Reshaping a minibinder against a streptococcal Tdi1 domain

The target is a T6SS immunity protein Tdi1 C-terminal domain-containing protein from Streptococcus: MFNSFLEFFGSENKGYVKRSEDIYLDFIMNYSKESFGSGLFRVVDSNNLESFKGLVQSCFSELSDDIRVIGFDWLGRIFVSSDTSDSKIYMCDAGSHEILEIPLGIKEFLNNEIPEYPDELFALDFYKEYISQGGISPSYDQCIGYKVPLFLGGLDDLSNIEQIDFDVFWTLMTQLW

The starting binder is a 63-residue minibinder: LLARYRRNAGDEEPEYIAVVEEGDDVHWYYRIGDRNKRLTRAADGRQTVAKLAEFPPLPPLER

Structure prediction before any mutation:
Amino acid sequence: MFNSFLEFFGSENKGYVKRSEDIYLDFIMNYSKESFGSGLFRVVDSNNLESFKGLVQSCFSELSDDIRVIGFDWLGRIFVSSDTSDSKIYMCDAGSHEILEIPLGIKEFLNNEIPEYPDELFALDFYKEYISQGGISPSYDQCIGYKVPLFLGGLDDLSNIEQIDFDVFWTLMTQLW
Amino acid sequence: LLARYRRNAGDEEPEYIAVVEEGDDVHWYYRIGDRNKRLTRAADGRQTVAKLAEFPPLPPLER
């Protein structure tokens, strides 16, 4: 089901067993709380779906109440599927107060969009630089944020980043805007 | 990448007003639309945001 996604991350050893006819539930039930790319992209814990949805909606109140959280990246951006239509992915960026709308279903997002555009989605080259300079991969409960927000004049480089608790980051960014 | 994005709060750009050091704290005073705000970073890295009715006396920005 998710072969290209797993191959891109070198994660074929995580396996796959069909667990649901709903592709979203099938993905979550297989990979709940798994880390891909050593913290680049992390799948939401199935026990945390409502709390992550709450973070997204507190910052982006215009999003539908039936969005479904997929996961989050090393920079704390939360990826959600559109409602029952499964026609759109939203990359929700609290730090910039922006949503990137990707007109794809979950399967195409995971198997096609991620392998083809990893830098556009996750800032992969910046993450590689972070790790190469001794950066620590964020744990599930953490992300990397800017010490000084970019819109307040913070530099967009390694000198201006730090690990931060994920929920603290989203609460703070929501208050900034 | 097929993408479309939008800004919350009607695309108003933040206006950077001032940075003030006060003891061990650093304060960023800024405005978004009609909302006056202050970000504070303490020496230990703790951060807080305050909504202000008005700014305290601040030096003018050089622009």

The target site includes a strand running from His97 to Ile102, helices bearing Glu113 and Glu120, and a largely hydrophobic patch formed by Val148, Pro149, Phe151, Leu152, Leu176 and Trp177, with Lys147 and Glu162 nearby. The binder starts with its strands against this patch and its N-terminal leucine on target Tyr117. All structures here are computed models, and all outcomes are predictions drawn from them, not measurements. Each trial makes replacements in the template, the best design up to that point.

In the first trial, Leu1→Phe, Ala3→Val and Lys37→Met are predicted to disfavor binding strongly. Binder Leu1 lies against target Glu113 and Tyr117, Ala3 grazes target Leu100 and Glu101, and Lys37, on the fourth strand, hydrogen-bonds to the backbone of target Gln175. Methionine cannot donate that bond, and the other replacements add bulk, but the variant cannot be placed reliably on the target, so the cause stays open.

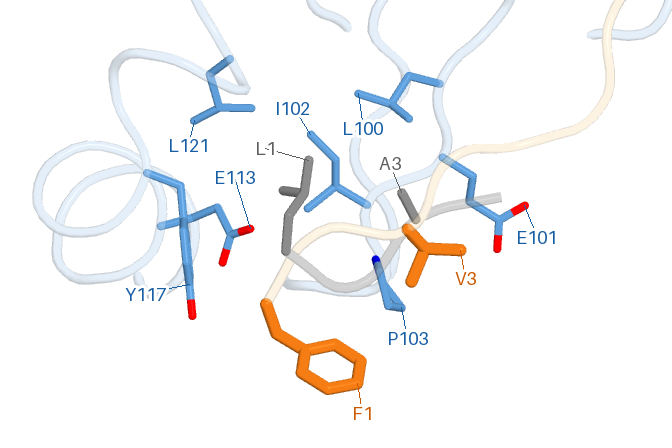
Leu1→Phe and Ala3→Val near target Leu100, Glu113 and Tyr117, with old side chains gray, new ones orange and target residues blue. In every panel, a dashed line is a polar contact in that particular model; some don't hold up in repeat predictions, and the text doesn't count them.

Next come Ala3→Leu, Asn8→Ala and Leu39→Ala, and predicted affinity worsens sharply. Again no dependable complex emerges. Binder Ala3 and Asn8 hardly reach the target, whereas Leu39 rests on target Pro149, Leu152 and Leu176. Cutting it to a methyl group plausibly leaves a hole in the hydrophobic contact.

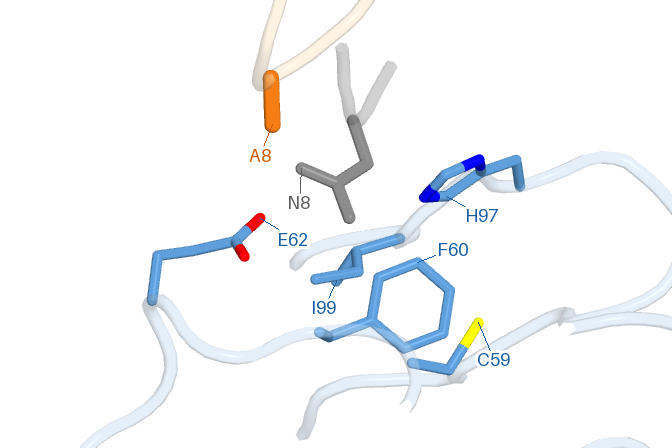
Asn8→Ala near target Phe60 and His97, with the variant overlaid on the earlier complex.

Relative to the template, Asn8→His, Leu39→Lys and Arg41→Gln make the predicted interaction much weaker. The model finds no convincing placement. Lysine at 39 would bring a charge to the hydrophobic patch, and glutamine cannot keep the salt bridge from binder Arg41 to target Glu162. Either could be costly, and neither is separated from the replacement at 8.

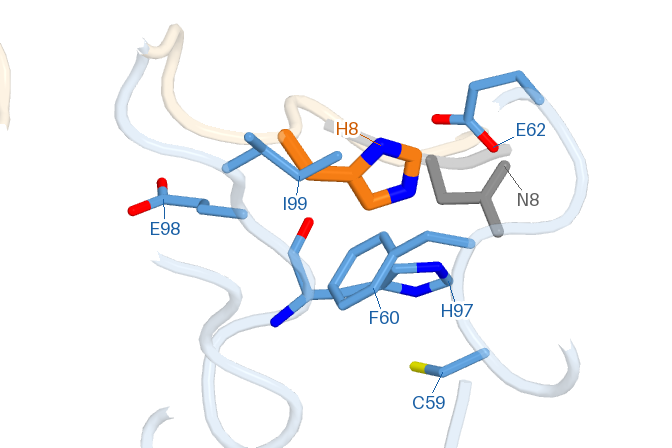
Asn8→His near target Phe60, His97 and Ile99, with the variant overlaid on the earlier complex.

With Arg4→Lys alone, interaction with the target is predicted to be strongly favored. In the binder's N-terminal loop, Arg4 only brushes target Leu100 and Glu101, while Lys4 forms a backbone-to-backbone hydrogen bond with Glu101. Binder Arg41 also gains a bond to the backbone of target Lys147. Since the charge is unchanged and the local bond uses the main chain, the gain may reflect how the segment settles against the target strand. This variant becomes the template.

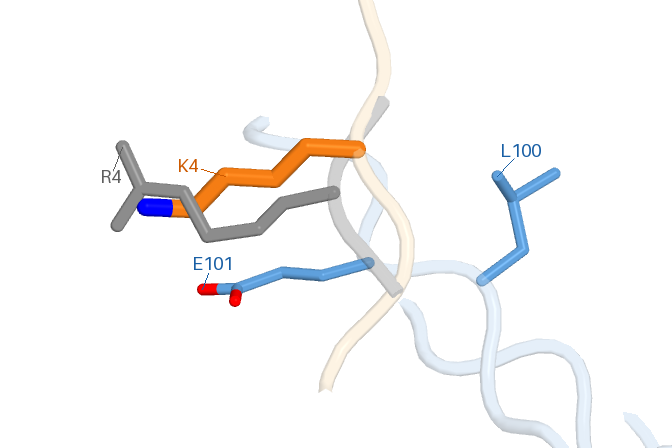
Arg4→Lys beside target Leu100 and Glu101.

The binder is then altered by Asn8→Ser, Asp11→Glu and Leu39→Val, and its predicted grip loosens. Binder Asn8, now resting on target Phe60, gives way to a serine that scarcely reaches it, and Glu11 loses the faint contact of Asp11 with target His97. Val39 keeps target Leu176 but loses Pro149 and Leu152, which suggests that valine is too short. The Lys4 template stays.

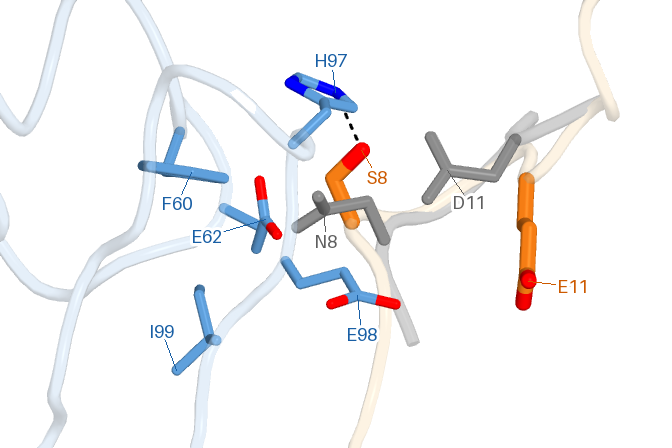
Asn8→Ser and Asp11→Glu near target Phe60, Glu62 and His97.

Arg6→Ala, Tyr30→Trp and Arg41→Glu together are expected to disfavor binding heavily. The variant has no trustworthy position on the target. In the template, binder Arg6 hydrogen-bonds to target Tyr90 and pairs its backbone with target Ile99, while Tyr30, on the third strand, sits against target Phe151, Leu152 and Leu176. Alanine removes a polar side chain, tryptophan may crowd the patch, and Glu41 would face target Glu162 with a like charge. Their shares of the loss are unknown.

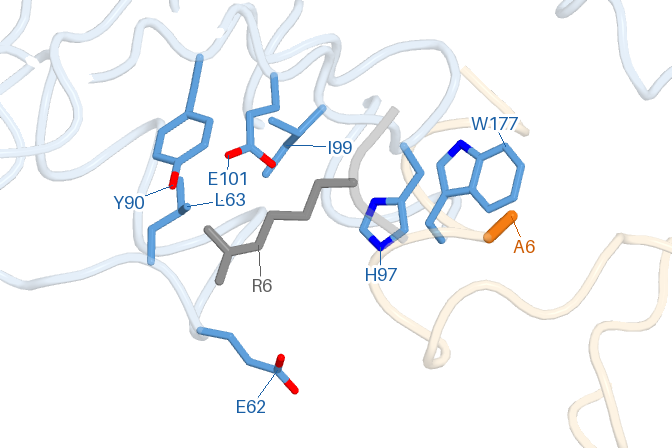
Arg6→Ala near target Tyr90, Ile99 and Glu101, with the variant overlaid on the earlier complex.

The next trial combines Tyr30→Phe, Lys51→Glu and Glu62→Gln, and predicted affinity improves. Phe30 keeps the ring contacts of tyrosine but gives up its hydrogen bond to the backbone of target Leu176. Binder Glu51 just reaches target Gln175, and binder position 62 has no lasting contact before or after. Elsewhere, binder Lys4 gains a salt bridge to target Glu113, Tyr5 settles against the same residue, and Leu1 meets target Leu100. The local contacts do not explain the gain, and all three replacements enter the template together.

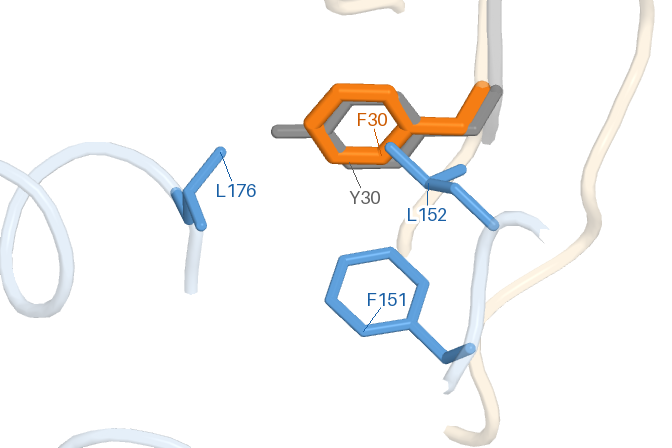
Tyr30→Phe against target Phe151, Leu152 and Leu176.

Compared with this template, Lys4→Arg makes the modeled interaction weaker. Arginine lies on target Leu100 and does not form the salt bridge to Glu113. Binder Tyr5 picks up target Glu101, but Leu1 and Tyr5 lose target Leu100, and Leu2 loses target Tyr117. In this setting, arginine appears to unseat the N-terminal segment, and Lys4 is retained.

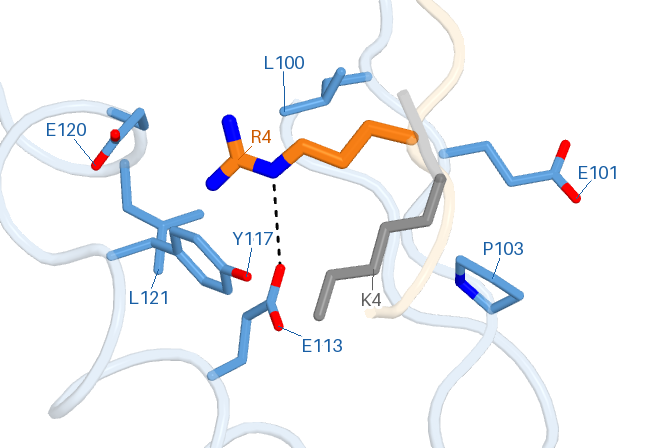
Lys4→Arg near target Leu100, Glu101 and Glu113.

Under the combination Leu2→Pro, Lys4→Arg and Gly10→Ser, interaction with the target is predicted to be favored. This time Arg4 keeps the salt bridge to target Glu113 and also lies against Pro103. Binder Pro2 holds target Tyr117, though not Glu120 as leucine did, and Ser10 reaches target Trp177, where glycine only skimmed His97. Arginine alone was unfavorable, so its value evidently depends on the accompanying replacements. Proline restricts the backbone and may help position it. All three are carried forward.

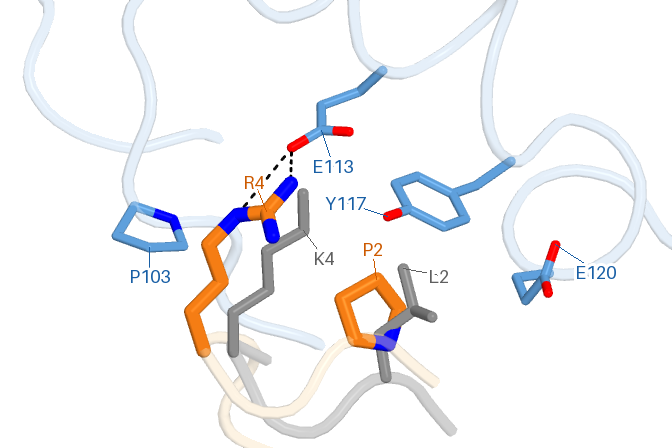
Leu2→Pro and Lys4→Arg near target Pro103, Glu113 and Tyr117.

With Arg7→Gln, Phe30→Tyr and Gln47→Met, the binder's predicted grip stays about as it was. On the first strand, Gln7 substitutes a hydrogen bond for the salt bridge to target Glu98. Tyr30 regains its bond to the backbone of target Leu176 while binder Lys37 loses its own, so the two may be alternative donors. Met47 rests on target Leu172 as glutamine does. The template is unchanged.

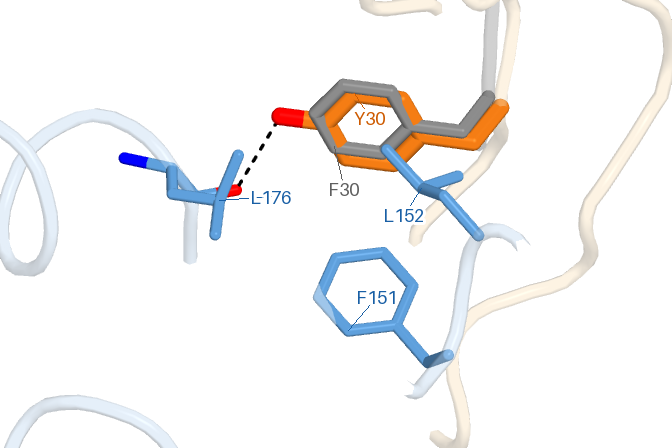
Phe30→Tyr against target Phe151, Leu152 and Leu176.

Thr48→Glu, on the binder's fifth strand, has an essentially neutral influence on predicted binding. Both side chains only graze target Leu172, so the added charge probably lies too far out to matter. Thr48 stays.

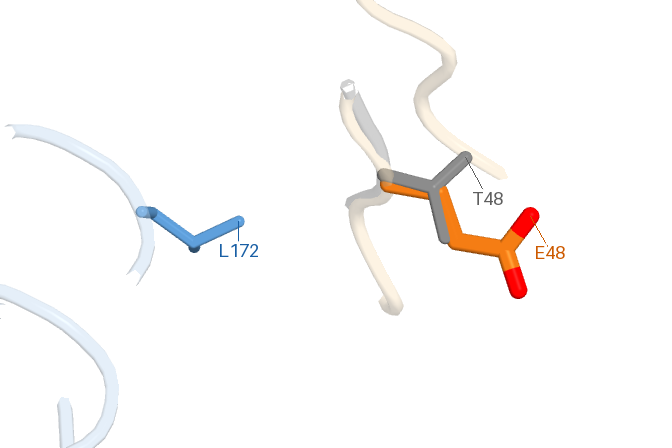
Thr48→Glu near target Leu172.

Pro14→Phe, Leu39→Ala and Arg41→Ser follow, and predicted affinity drops steeply. No reliable complex is obtained. Binder Pro14 sits in a loop against target Phe151 and Trp177, where a large ring might not fit. Alanine would give up leucine's reach to target Pro149 and Leu176, and serine the salt bridge to target Glu162. Replacements at 39 and 41 again accompany a loss, though not in isolation.

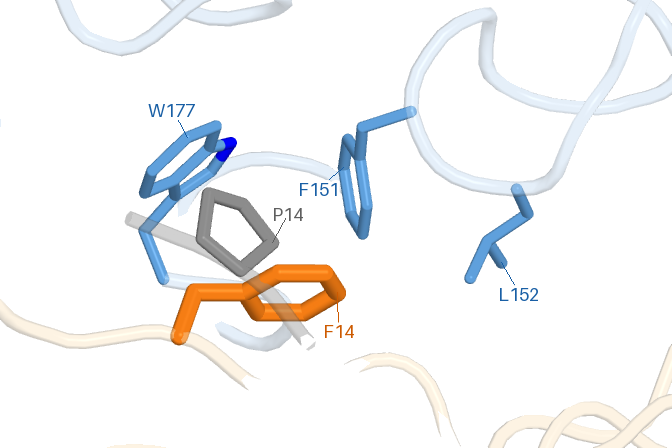
Pro14→Phe beside target Phe151 and Trp177, with the variant overlaid on the earlier complex.

Against the template, Leu1→Arg, Arg7→Lys and Gln47→Met make the computed interaction weaker. Lys7 preserves the salt bridge to target Glu98, and Met47 still meets target Leu172. Arg1 keeps target Leu100 but loses Glu120, despite their opposite charges. Contacts shift along the chain: binder Ala9 and Ser10 leave target Glu98 and Trp177, while binder Pro2, Asn8 and Asp11 gain target Glu120, Ile99 and His97, respectively. This mixed exchange points to no single cause, and the variant is set aside.

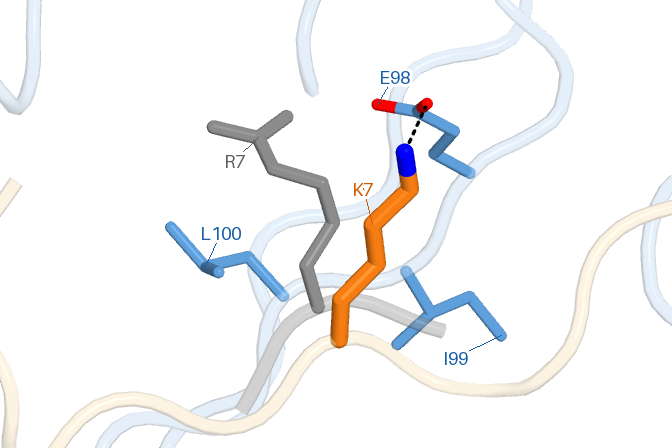
Arg7→Lys beside target Glu98, Ile99 and Leu100.

In the variant with Arg7→Glu, Phe30→Leu and Lys37→Arg, binding is predicted to be disfavored. Glu7 loses target Glu98, as like charges would suggest, and the smaller Leu30 no longer reaches target Leu152. Arg37 preserves lysine's bonds to the backbone of target Gln175 and Leu176. Binder Val49 gains target Leu172, but Ser10 and Leu39 lose target Trp177 and Leu176. The charge reversal and the missing ring are the likelier causes. None of these replacements is kept.

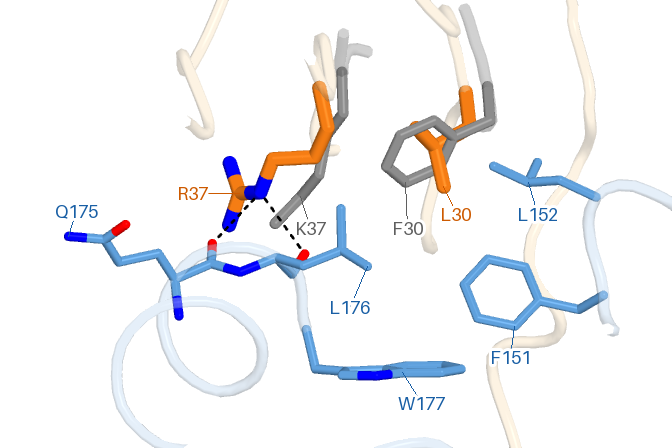
Phe30→Leu and Lys37→Arg near target Phe151, Leu152, Gln175 and Leu176.

Altering the binder by Arg4→His, Arg35→His and Gln47→Leu loosens its predicted grip. His4 touches target Pro103 and Tyr117 but makes a hydrogen bond to Glu113 in place of the salt bridge. His35 loses arginine's bond to the backbone of target Trp177, while Leu47 stays on target Leu172. Histidine, shorter and mostly uncharged, seems a poor substitute at one or both arginine positions. The template stands.

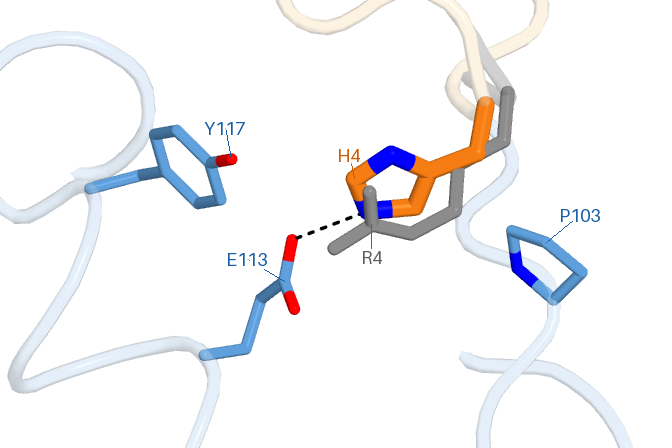
Arg4→His near target Pro103, Glu113 and Tyr117.

Ser10→Gly, Tyr16→Leu and Phe30→Tyr have a roughly neutral combined influence on predicted binding. Gly10 gives up target Trp177, and Leu16, on the second strand, keeps tyrosine's contact with target Leu152. Once more Tyr30 bonds to the backbone of target Leu176 as binder Lys37 lets go. These positions appear to have some latitude, unless the effects cancel. The template is retained.

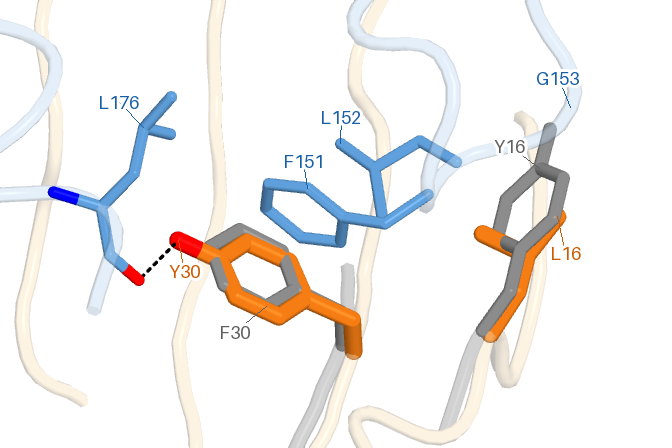
Tyr16→Leu and Phe30→Tyr near target Phe151, Leu152 and Leu176.

With Pro2→Gln alone, predicted affinity worsens. Glutamine lies on target Glu120 instead of Tyr117. Binder Leu1 loses target Leu100, and Arg4 moves from target Pro103 to Tyr117. New contacts, including a salt bridge from binder Arg6 to target Glu101, do not make up the difference. This supports the inference that proline helps seat the N-terminal segment, and Pro2 stays.

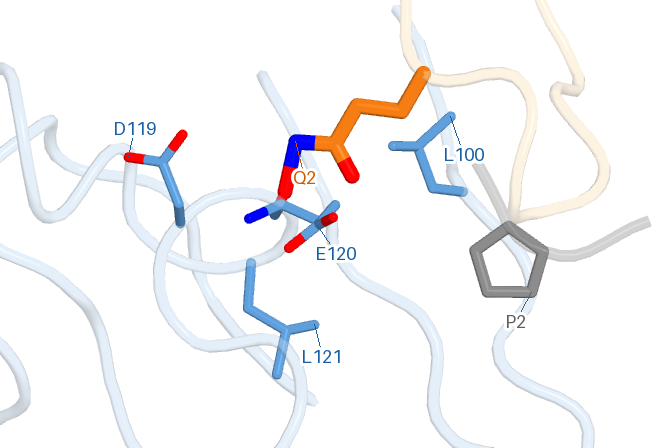
Pro2→Gln near target Leu100 and Glu120, with the old binder overlaid on the new complex.

The best design overall is the template formed in the ninth trial: LPARYRRNASDEEPEYIAVVEEGDDVHWYFRIGDRNKRLTRAADGRQTVAELAEFPPLPPLQR

It carries Leu2→Pro, Gly10→Ser, Tyr30→Phe, Lys51→Glu and Glu62→Gln, with position 4 back to arginine. Its interface is modeled with confidence, and it is predicted to bind far better than the starting design.

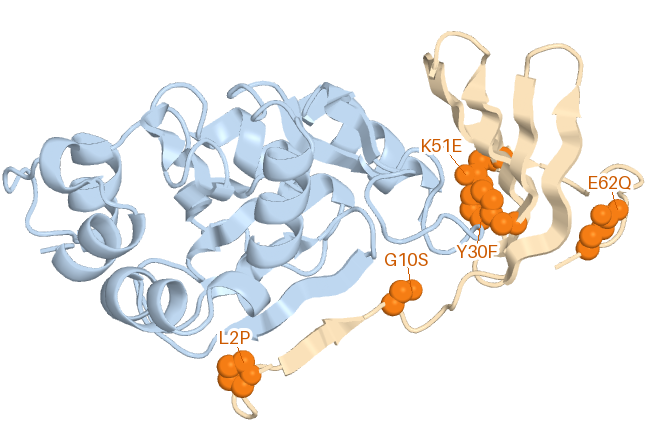
The whole final complex, with the target pale blue, the binder pale orange and side chains that differ from the start as orange spheres.

The predictions favor a binder that holds both the target's strand and its hydrophobic patch. Along the strand, binder Arg6 and Asn8 pair their backbones with target Glu101 and Ile99, while Leu1 and Tyr5 cover target Leu100. Proline is preferred to glutamine at 2, on target Tyr117. Position 4 suits a long, positive side chain aimed at target Glu113, with the choice of lysine or arginine depending on the surrounding sequence. Position 7 suits a positive or neutral hydrogen-bond donor facing target Glu98.

On the patch, the favored designs have phenylalanine or tyrosine at binder position 30 and leucine at 39, flanked by Pro14, Trp28, Ile32, Val49 and a hydrophobic side chain at 16. Binder Arg35 and Lys37 bond to the target backbone from Gln175 to Trp177, and Arg41 bridges to target Glu162. Position 48, and perhaps 47, is more forgiving. Although the evidence comes from combined replacements, the predictions argue against shrinking or charging Leu39, removing Arg41, putting leucine or tryptophan at 30, and placing an acidic side chain opposite target Glu98 or Glu162.